Engineer: The target is an ArnR1-like winged helix-turn-helix domain-containing protein.

Target sequence: MPRRTSIDLYAETLQVLRAKGGAERITKLSYGVGVPVDRLKTLLQRLAKAGLIRVEEKEEGTLYILTPRGVEFLKAYWKMKSFLSTLEEQ

Starting minibinder: SLSPEEIALARALMAEFETEPSPIIRLMLLLFLTVLLGGDDDDEFDDAFDELVAGDEDDEEEEERFRRFARRFRRRLAA

In silico complex, binder last:
């Protein structure tokens, strides 16, 4: 059984965001991704710096929002997974 | 150390990178190469991610970063 690699975790975080309608709070993201809040905060900061998500500070708390660049990254990830599957057949 | 299968996969990914026109796919290829050649080192991946996807919007700077990573991977595979 393959381990969940770092790139898989990054992609899964974006996928959970997309499944939640494109925006979500950290506690629900943490539950959906299966990663402690502390690790997820660091990952979300990296994603935000890369422009794959954006962060809105609201009175009710911080909101994390999937960007169009984040959608393109996720699509590229799935395209790559498909390519790797093809190489396994050879 | 990498298995023969991992080396062959890494070489296939490098070959695809050299001919791929899409910047986002080229980026993804380099990220997957980082995972493959870096093994279980999450810090290595996080550092590579920060370097490769840093919010640099100049195409020439992006291409230079991509080429630098590709050279690193080629050297590791030549061993």
């Amino acid at each position: 059984m393959p381990r969940r690699t770092s790139i898989d975790l990054y992609a899964e975080t974006l996928q959970v965001l997309r499944a939640k309608g494109g925006a979500e709070r950290i506690t629900k993201l943490s539950y959906g991704v299966g990663v402690p809040v502390d690790r997820l905060k660091t990952l979300l900061q990296r994603l935000a710096k890369a422009g794959l998500i954006r962060v809105e500070e609201k009175e009710e708390g911080t909101l994390y929002i999937l960007t169009p660049r984040g959608v393109e990254f996720l699509k590229a990830y799935w395209k790559m997974k498909s390519f790797l599957s093809t190489l396994e057949e050879q | 150390s990498l298995s023969p299968e991992e080396i062959a996969l890494a070489r296939a990914l490098m070959a695809e990178f050299e001919t791929e026109p899409s910047p986002i796919i080229r980026l993804m290829l380099l990220l997957f190469l980082t995972v493959l050649l870096g093994g279980d080192d999450d810090d290595e991946f996080d550092d590579a991610f920060d370097e490769l996807v840093a919010g640099d919007e100049d195409d020439e700077e992006e291409e230079e970063r991509f080429r630098r990573f590709a050279r690193r991977f080629r050297r590791r595979l030549a061993a």

All structures and binding effects here are computed predictions, and none is a laboratory measurement.

Does F32→H/D42→N/D46→N in the binder favour binding or disfavour it?

Analyst: It strongly disfavours predicted binding, leaving no reliable pose. Binder F32, on helix 2, lies against target I7, Y77, M80, K81 and L84, a largely greasy patch that probably suits polar histidine poorly. On helix 3, D42 hydrogen-bonds to target S6, while D46 hydrogen-bonds to target Y10 and forms a salt bridge with R46, which neutral asparagine cannot do. The starting design stays.

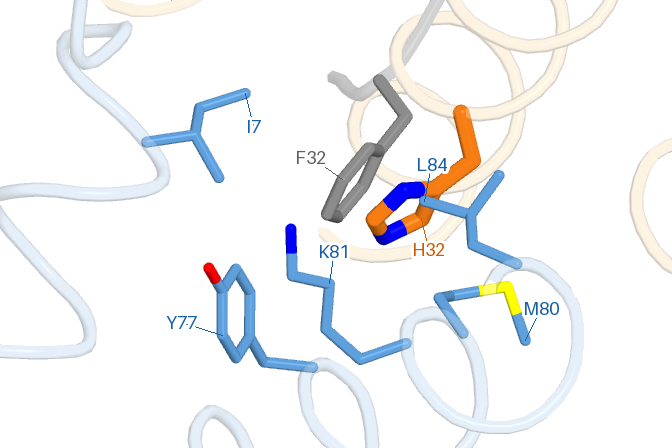
F32→H beside target I7, Y77 and M80, with the old side chain gray, the new one orange and target residues blue. The close-ups each come from a single predicted structure, whose polar contacts are dashed; the text counts only contacts that most of the models share.

Engineer: Does I24→W/I25→D/F49→Y weaken binding?

Analyst: Yes, severely in the prediction, with no dependable placement. Binder I24 touches target F73 and A76, I25 touches A76, and F49 sits among target Y10, R46, A50, L52 and F73. Extra bulk, a charge or a hydroxyl could each upset these mostly nonpolar contacts.

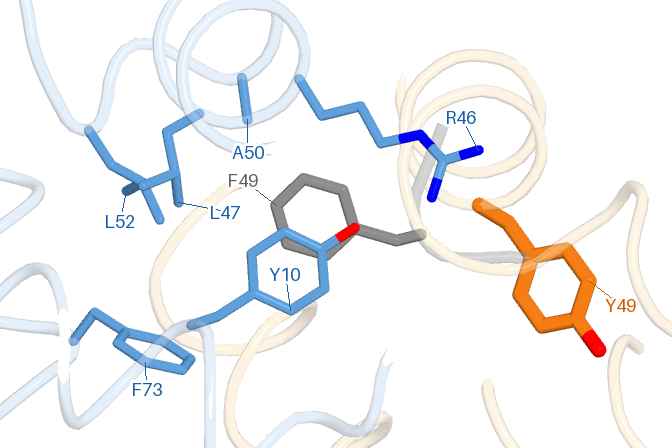
F49→Y near target Y10, R46, A50 and F73.

Engineer: Does I24→T/L31→K/D40→E make the binder bind the target better?

Analyst: No, it is predicted to bind far worse, and its position is uncertain. Threonine offers less nonpolar surface to target F73, and lysine brings a charge where binder L31 meets target I7 and F73. Both seem likelier causes than the conservative change at binder D40, a loop residue without a steady contact.

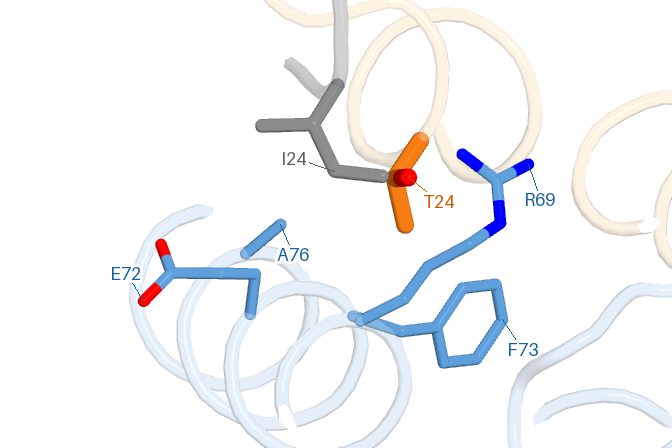
I24→T, overlaid on the earlier pose, near target F73 and A76.

Engineer: Does I25→V/M28→A/L29→Q favour binding or disfavour it?

Analyst: It favours predicted binding and becomes the running best. Binder M28 spanned target F73, A76, Y77 and M80, whereas alanine keeps only F73, and Q29 just grazes target M80. But binder V25 adds target E72, S22 hydrogen-bonds to that glutamate, and I24 reaches target L52. Smaller side chains may let helix 2 settle differently, though no single substitution can be credited.

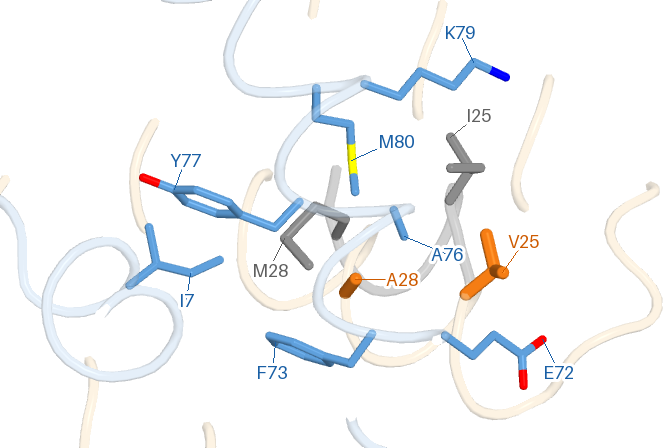
M28→A and I25→V facing target E72, F73, A76 and M80.

Engineer: Does D42→N/A54→D weaken binding?

Analyst: No, predicted binding looks unaffected, so the running best stays. Binder N42 keeps the hydrogen bond to target S6, suggesting that D42→N was not the main problem in the first mutant. Binder D54, in a loop, gains a salt bridge with target K49 without evident benefit.

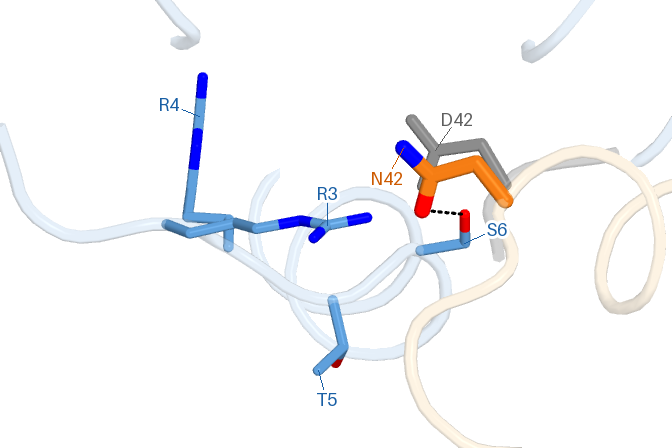
D42→N near target T5 and S6.

Engineer: Does L13→T/L27→M improve binding?

Analyst: No, computed binding stays about the same, and neither is kept. On helix 1, binder T13 loses most of its contact with target M80, while M27 on helix 2 retains target F73 and adds L52. The effects may cancel, or both may be small.

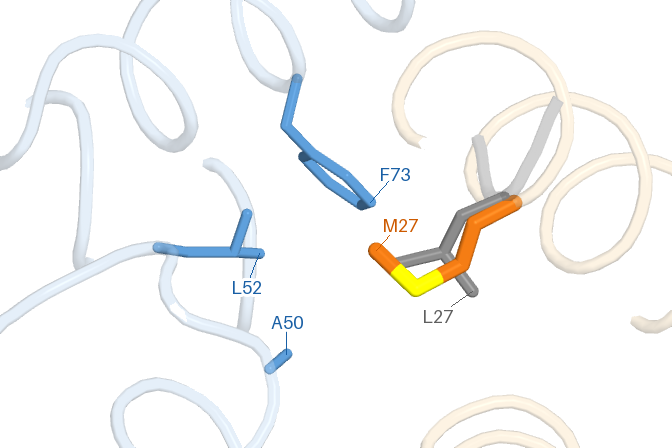
L27→M beside target L52 and F73.

Engineer: Is I24→W/A28→M/A54→G favourable or unfavourable?

Analyst: Unfavourable, the prediction says. Binder W24 touches the same target residues as isoleucine, and G54 remains marginal. Restored M28 spreads across target I7, F73, A76, Y77 and M80, but binder S22 and V25 lose target E72, and L27 loses F73. The added bulk may undo the earlier fit, despite methionine's wider reach.

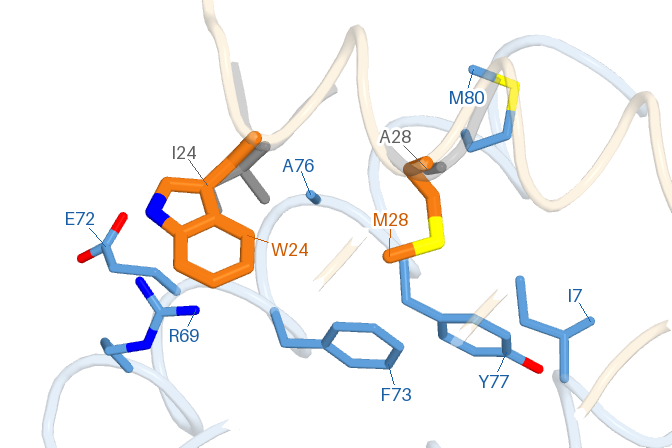
I24→W and A28→M near target E72, F73 and M80, with the old binder overlaid on the new pose.

Engineer: Does E6→D/L31→D weaken binding?

Analyst: Yes, predicted binding falls sharply, without a credible pose. Binder E6 touches target L87, and aspartate shortens its reach. Binder L31 rests on target F73, and both charged replacements tried there appear in much poorer mutants, which suggests it needs to be nonpolar.

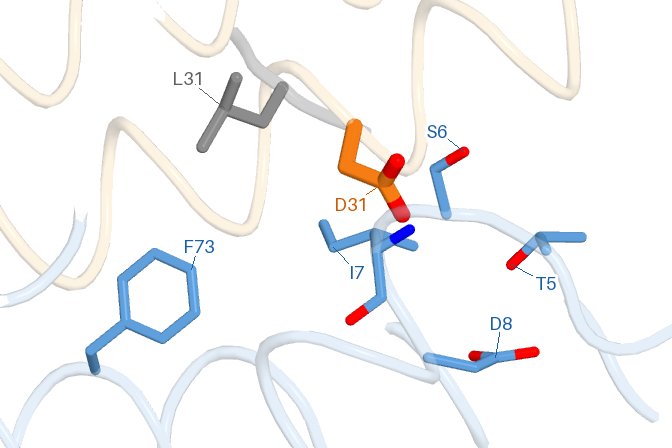
L31→D, overlaid on the earlier pose, near target I7, D8 and F73.

Engineer: Does L9→Q/F32→A make the binder bind better?

Analyst: No, it is expected to bind far worse, with no settled arrangement. Glutamine makes binder position 9 polar beside target F83. Alanine removes the binder ring covering target I7, Y77, M80, K81 and L84, probably the larger loss, although neither substitution is isolated.

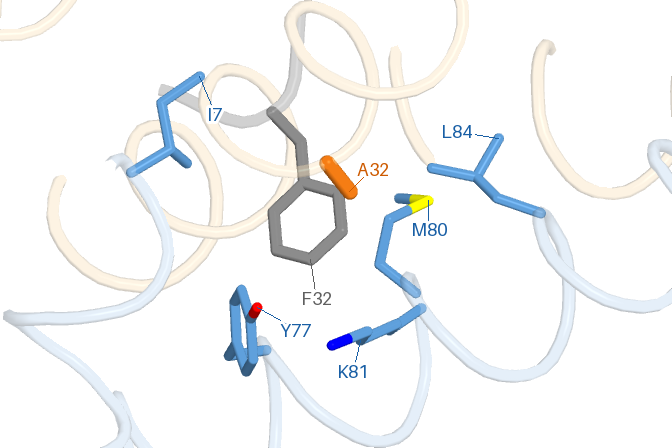
F32→A facing target I7, Y77, M80, K81 and L84.

Engineer: Does A28→K/F45→E/A54→G favour binding or disfavour it?

Analyst: It heavily disfavours predicted binding, and the pose becomes unreliable. A long, charged lysine replaces binder A28 against target F73, while glutamate replaces the F45 ring against target S6, I7 and Y10. Either could bury an unpaired charge. Binder position 54 had little contact to lose.

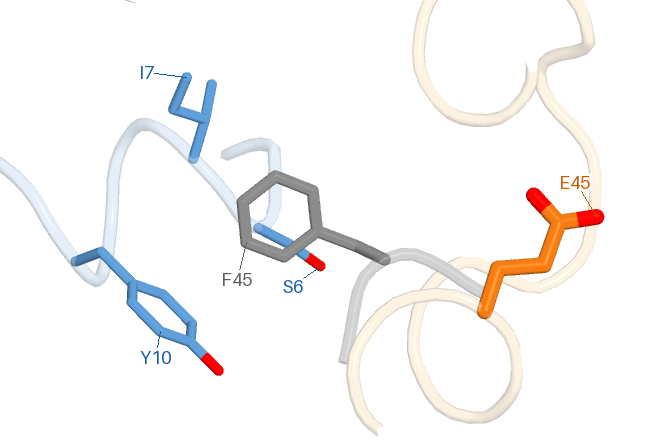
F45→E, overlaid on the earlier pose, beside target S6, I7 and Y10.

Engineer: Does E5→K/E16→W/L27→E weaken binding?

Analyst: Yes, the predicted drop is large. Binder K5 only brushes target L87, which glutamate lay against, and E27 loses target F73. Binder W16 gains target K79, M80 and F83, but I24 and V25 lose target L52 and E72 respectively. New contact on helix 1 apparently cannot offset these losses.

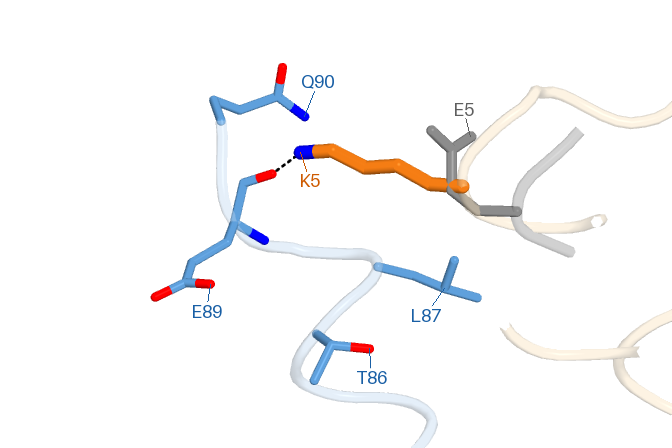
E5→K near target L87 and Q90.

Engineer: Does L13→M/L27→S/D40→Y strengthen binding?

Analyst: No, modelled binding is far worse, and the binder shifts. Binder M13 keeps target M80, but S27 loses F73, and Y40 gives up faint contacts with target R3 and T5. With methionine tolerated at binder position 27, and glutamate and serine both in poor mutants, a sizeable nonpolar side chain seems preferred.

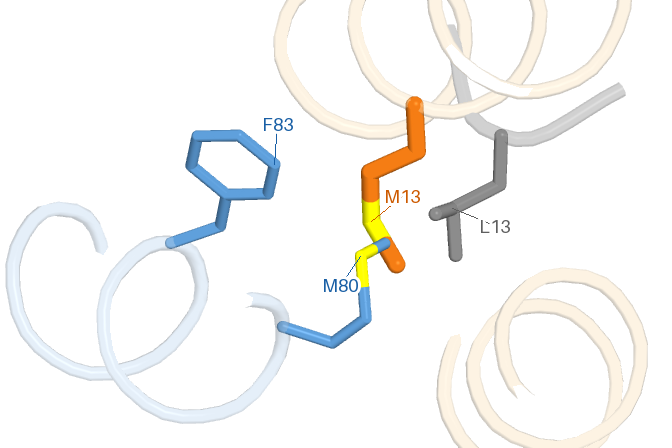
L13→M beside target M80 and F83.

Engineer: Does V35→E/E62→Q favour binding or disfavour it?

Analyst: It favours binding in the prediction, giving a new running best. Binder E35 keeps valine's contacts with target T5 and I7 and adds hydrogen bonds to the backbone of S6 and I7. A carboxylate suits the exposed backbone NH groups where a helix begins. Binder position 62, on helix 4, has no steady contact either way, so E35 is the likelier contributor.

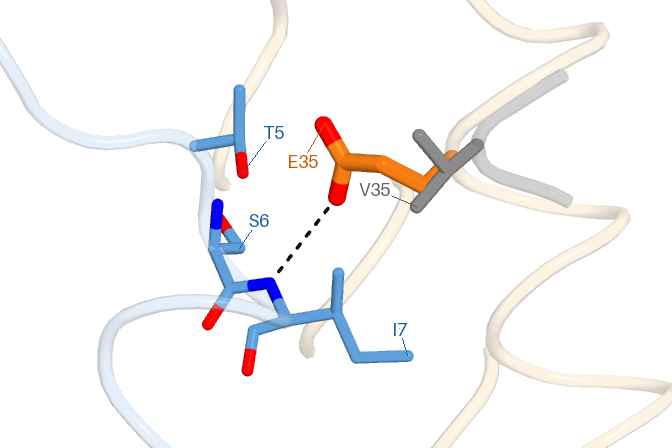
V35→E beside target T5, S6 and I7.

Engineer: Does L9→A/L13→I/E16→Q weaken binding?

Analyst: No, it strengthens predicted binding, and all three substitutions carry forward. Binder A9 still meets target F83 and L84, I13 keeps M80, and Q16, like the glutamate, has no steady partner. Binder A12 now reaches target F83, and Q29 rests on M80. Perhaps trimming position 9 lets helix 1 sit closer.

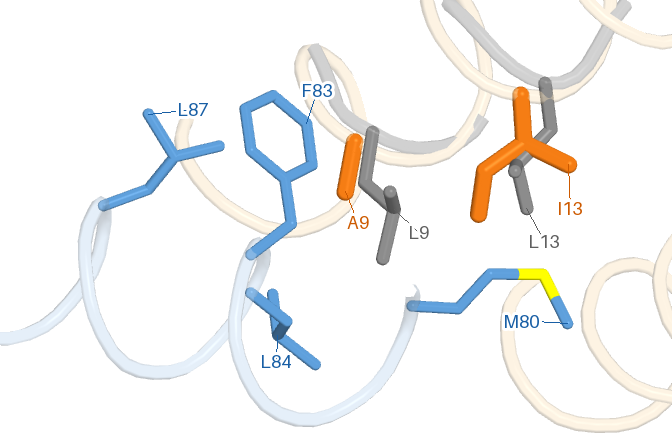
L9→A and L13→I facing target M80, F83 and L84.

Engineer: Does I13→T/F49→V/D50→N make the binder bind better?

Analyst: No, predicted binding is far worse, with no trustworthy pose. Threonine was tolerated earlier at binder position 13, beside target M80, so suspicion falls on helix 3. Valine probably cannot fill binder F49's space among target Y10, R46, L47 and A50, and N50 lacks the charge to pair with R46.

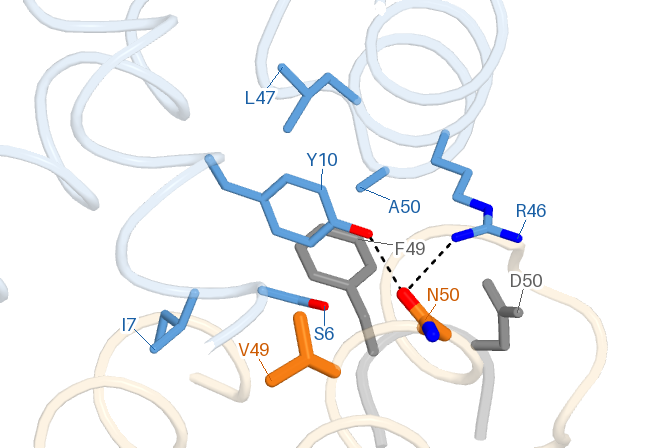
F49→V and D50→N near target Y10, R46, L47 and A50.

Engineer: Is I24→V/D42→E/F45→Y favourable or unfavourable?

Analyst: Unfavourable by prediction, so the running best stays. The shorter binder V24 loses target L52. Binder Y45 keeps target S6 but loses I7 and Y10, perhaps because its hydroxyl displaces the ring. Binder E42 gains target R3, while E35 ends up near the like-charged target D8.

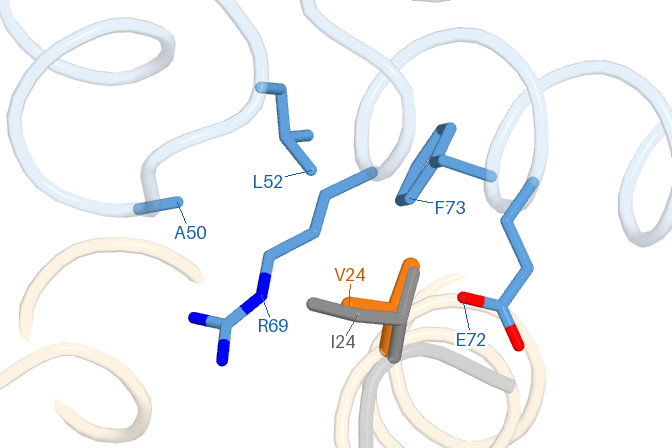
I24→V near target L52, R69, E72 and F73.

Engineer: Does A28→K/D42→Q/D46→E weaken binding?

Analyst: Yes, drastically in the prediction, and no clear pose emerges. Lysine again replaces the small binder residue facing target F73. Glutamate keeps binder D46's charge, but its length may spoil the bonds to target Y10 and R46. Binder D42 was only skimming target T5, so it seems less important.

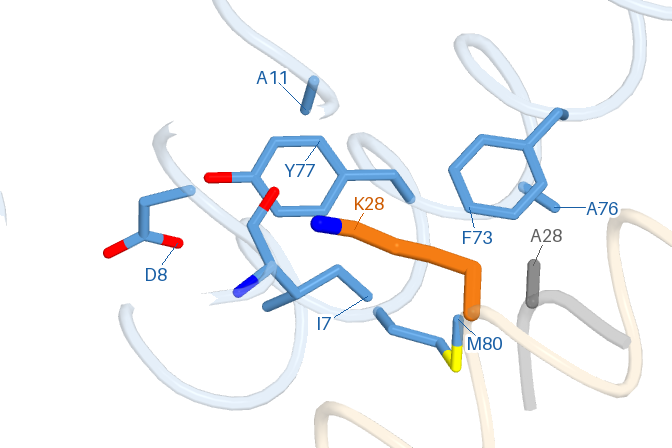
A28→K, overlaid on the earlier pose, near target F73, A76, Y77 and M80.

Engineer: Which design is best overall?

Analyst: The one combining I25→V/M28→A/L29→Q, V35→E/E62→Q and L9→A/L13→I/E16→Q. It is predicted to bind far better than the start, with a confidently modelled interface.

Final sequence: SLSPEEIAAARAIMAQFETEPSPIVRLAQLLFLTELLGGDDDDEFDDAFDELVAGDEDDEEQEERFRRFARRFRRRLAA

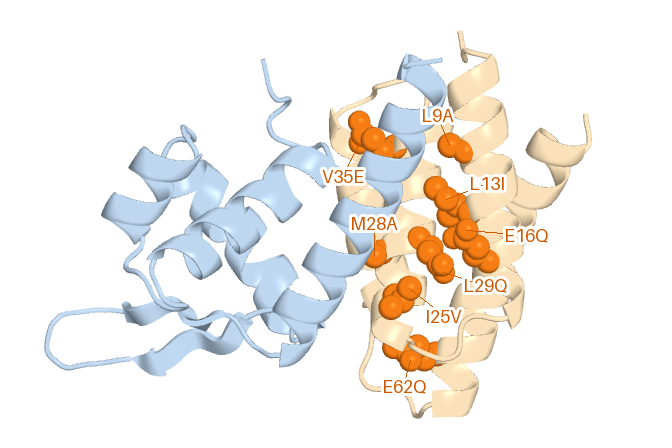
The final complex, with the target pale blue, the binder pale orange and side chains that differ from the start as orange spheres.

Engineer: What does this target want from a binder?

Analyst: The predictions favour a close-fitting nonpolar core with polar anchors around it, though grouped substitutions make each position's role an inference. On binder helix 2, that means I24, L27 and L31 around target F73, and F32 against target I7, Y77 and M80. On helix 3, it means F45 against target I7 and Y10, and F49 against Y10, L47 and A50. Small side chains suit binder positions 9, 25 and 28, while I13 and Q29 meet target M80.

The favoured anchors are binder D46 and D50 at target R46, with D46 also bonding to Y10, binder S22 at target E72, and binder E35 at the backbone of target I7. The predictions argue against charges at binder positions 27, 28, 31 and 45, against shrinking the phenylalanines or adding hydroxyls to F45 and F49, and against adding bulk merely to touch more of the target.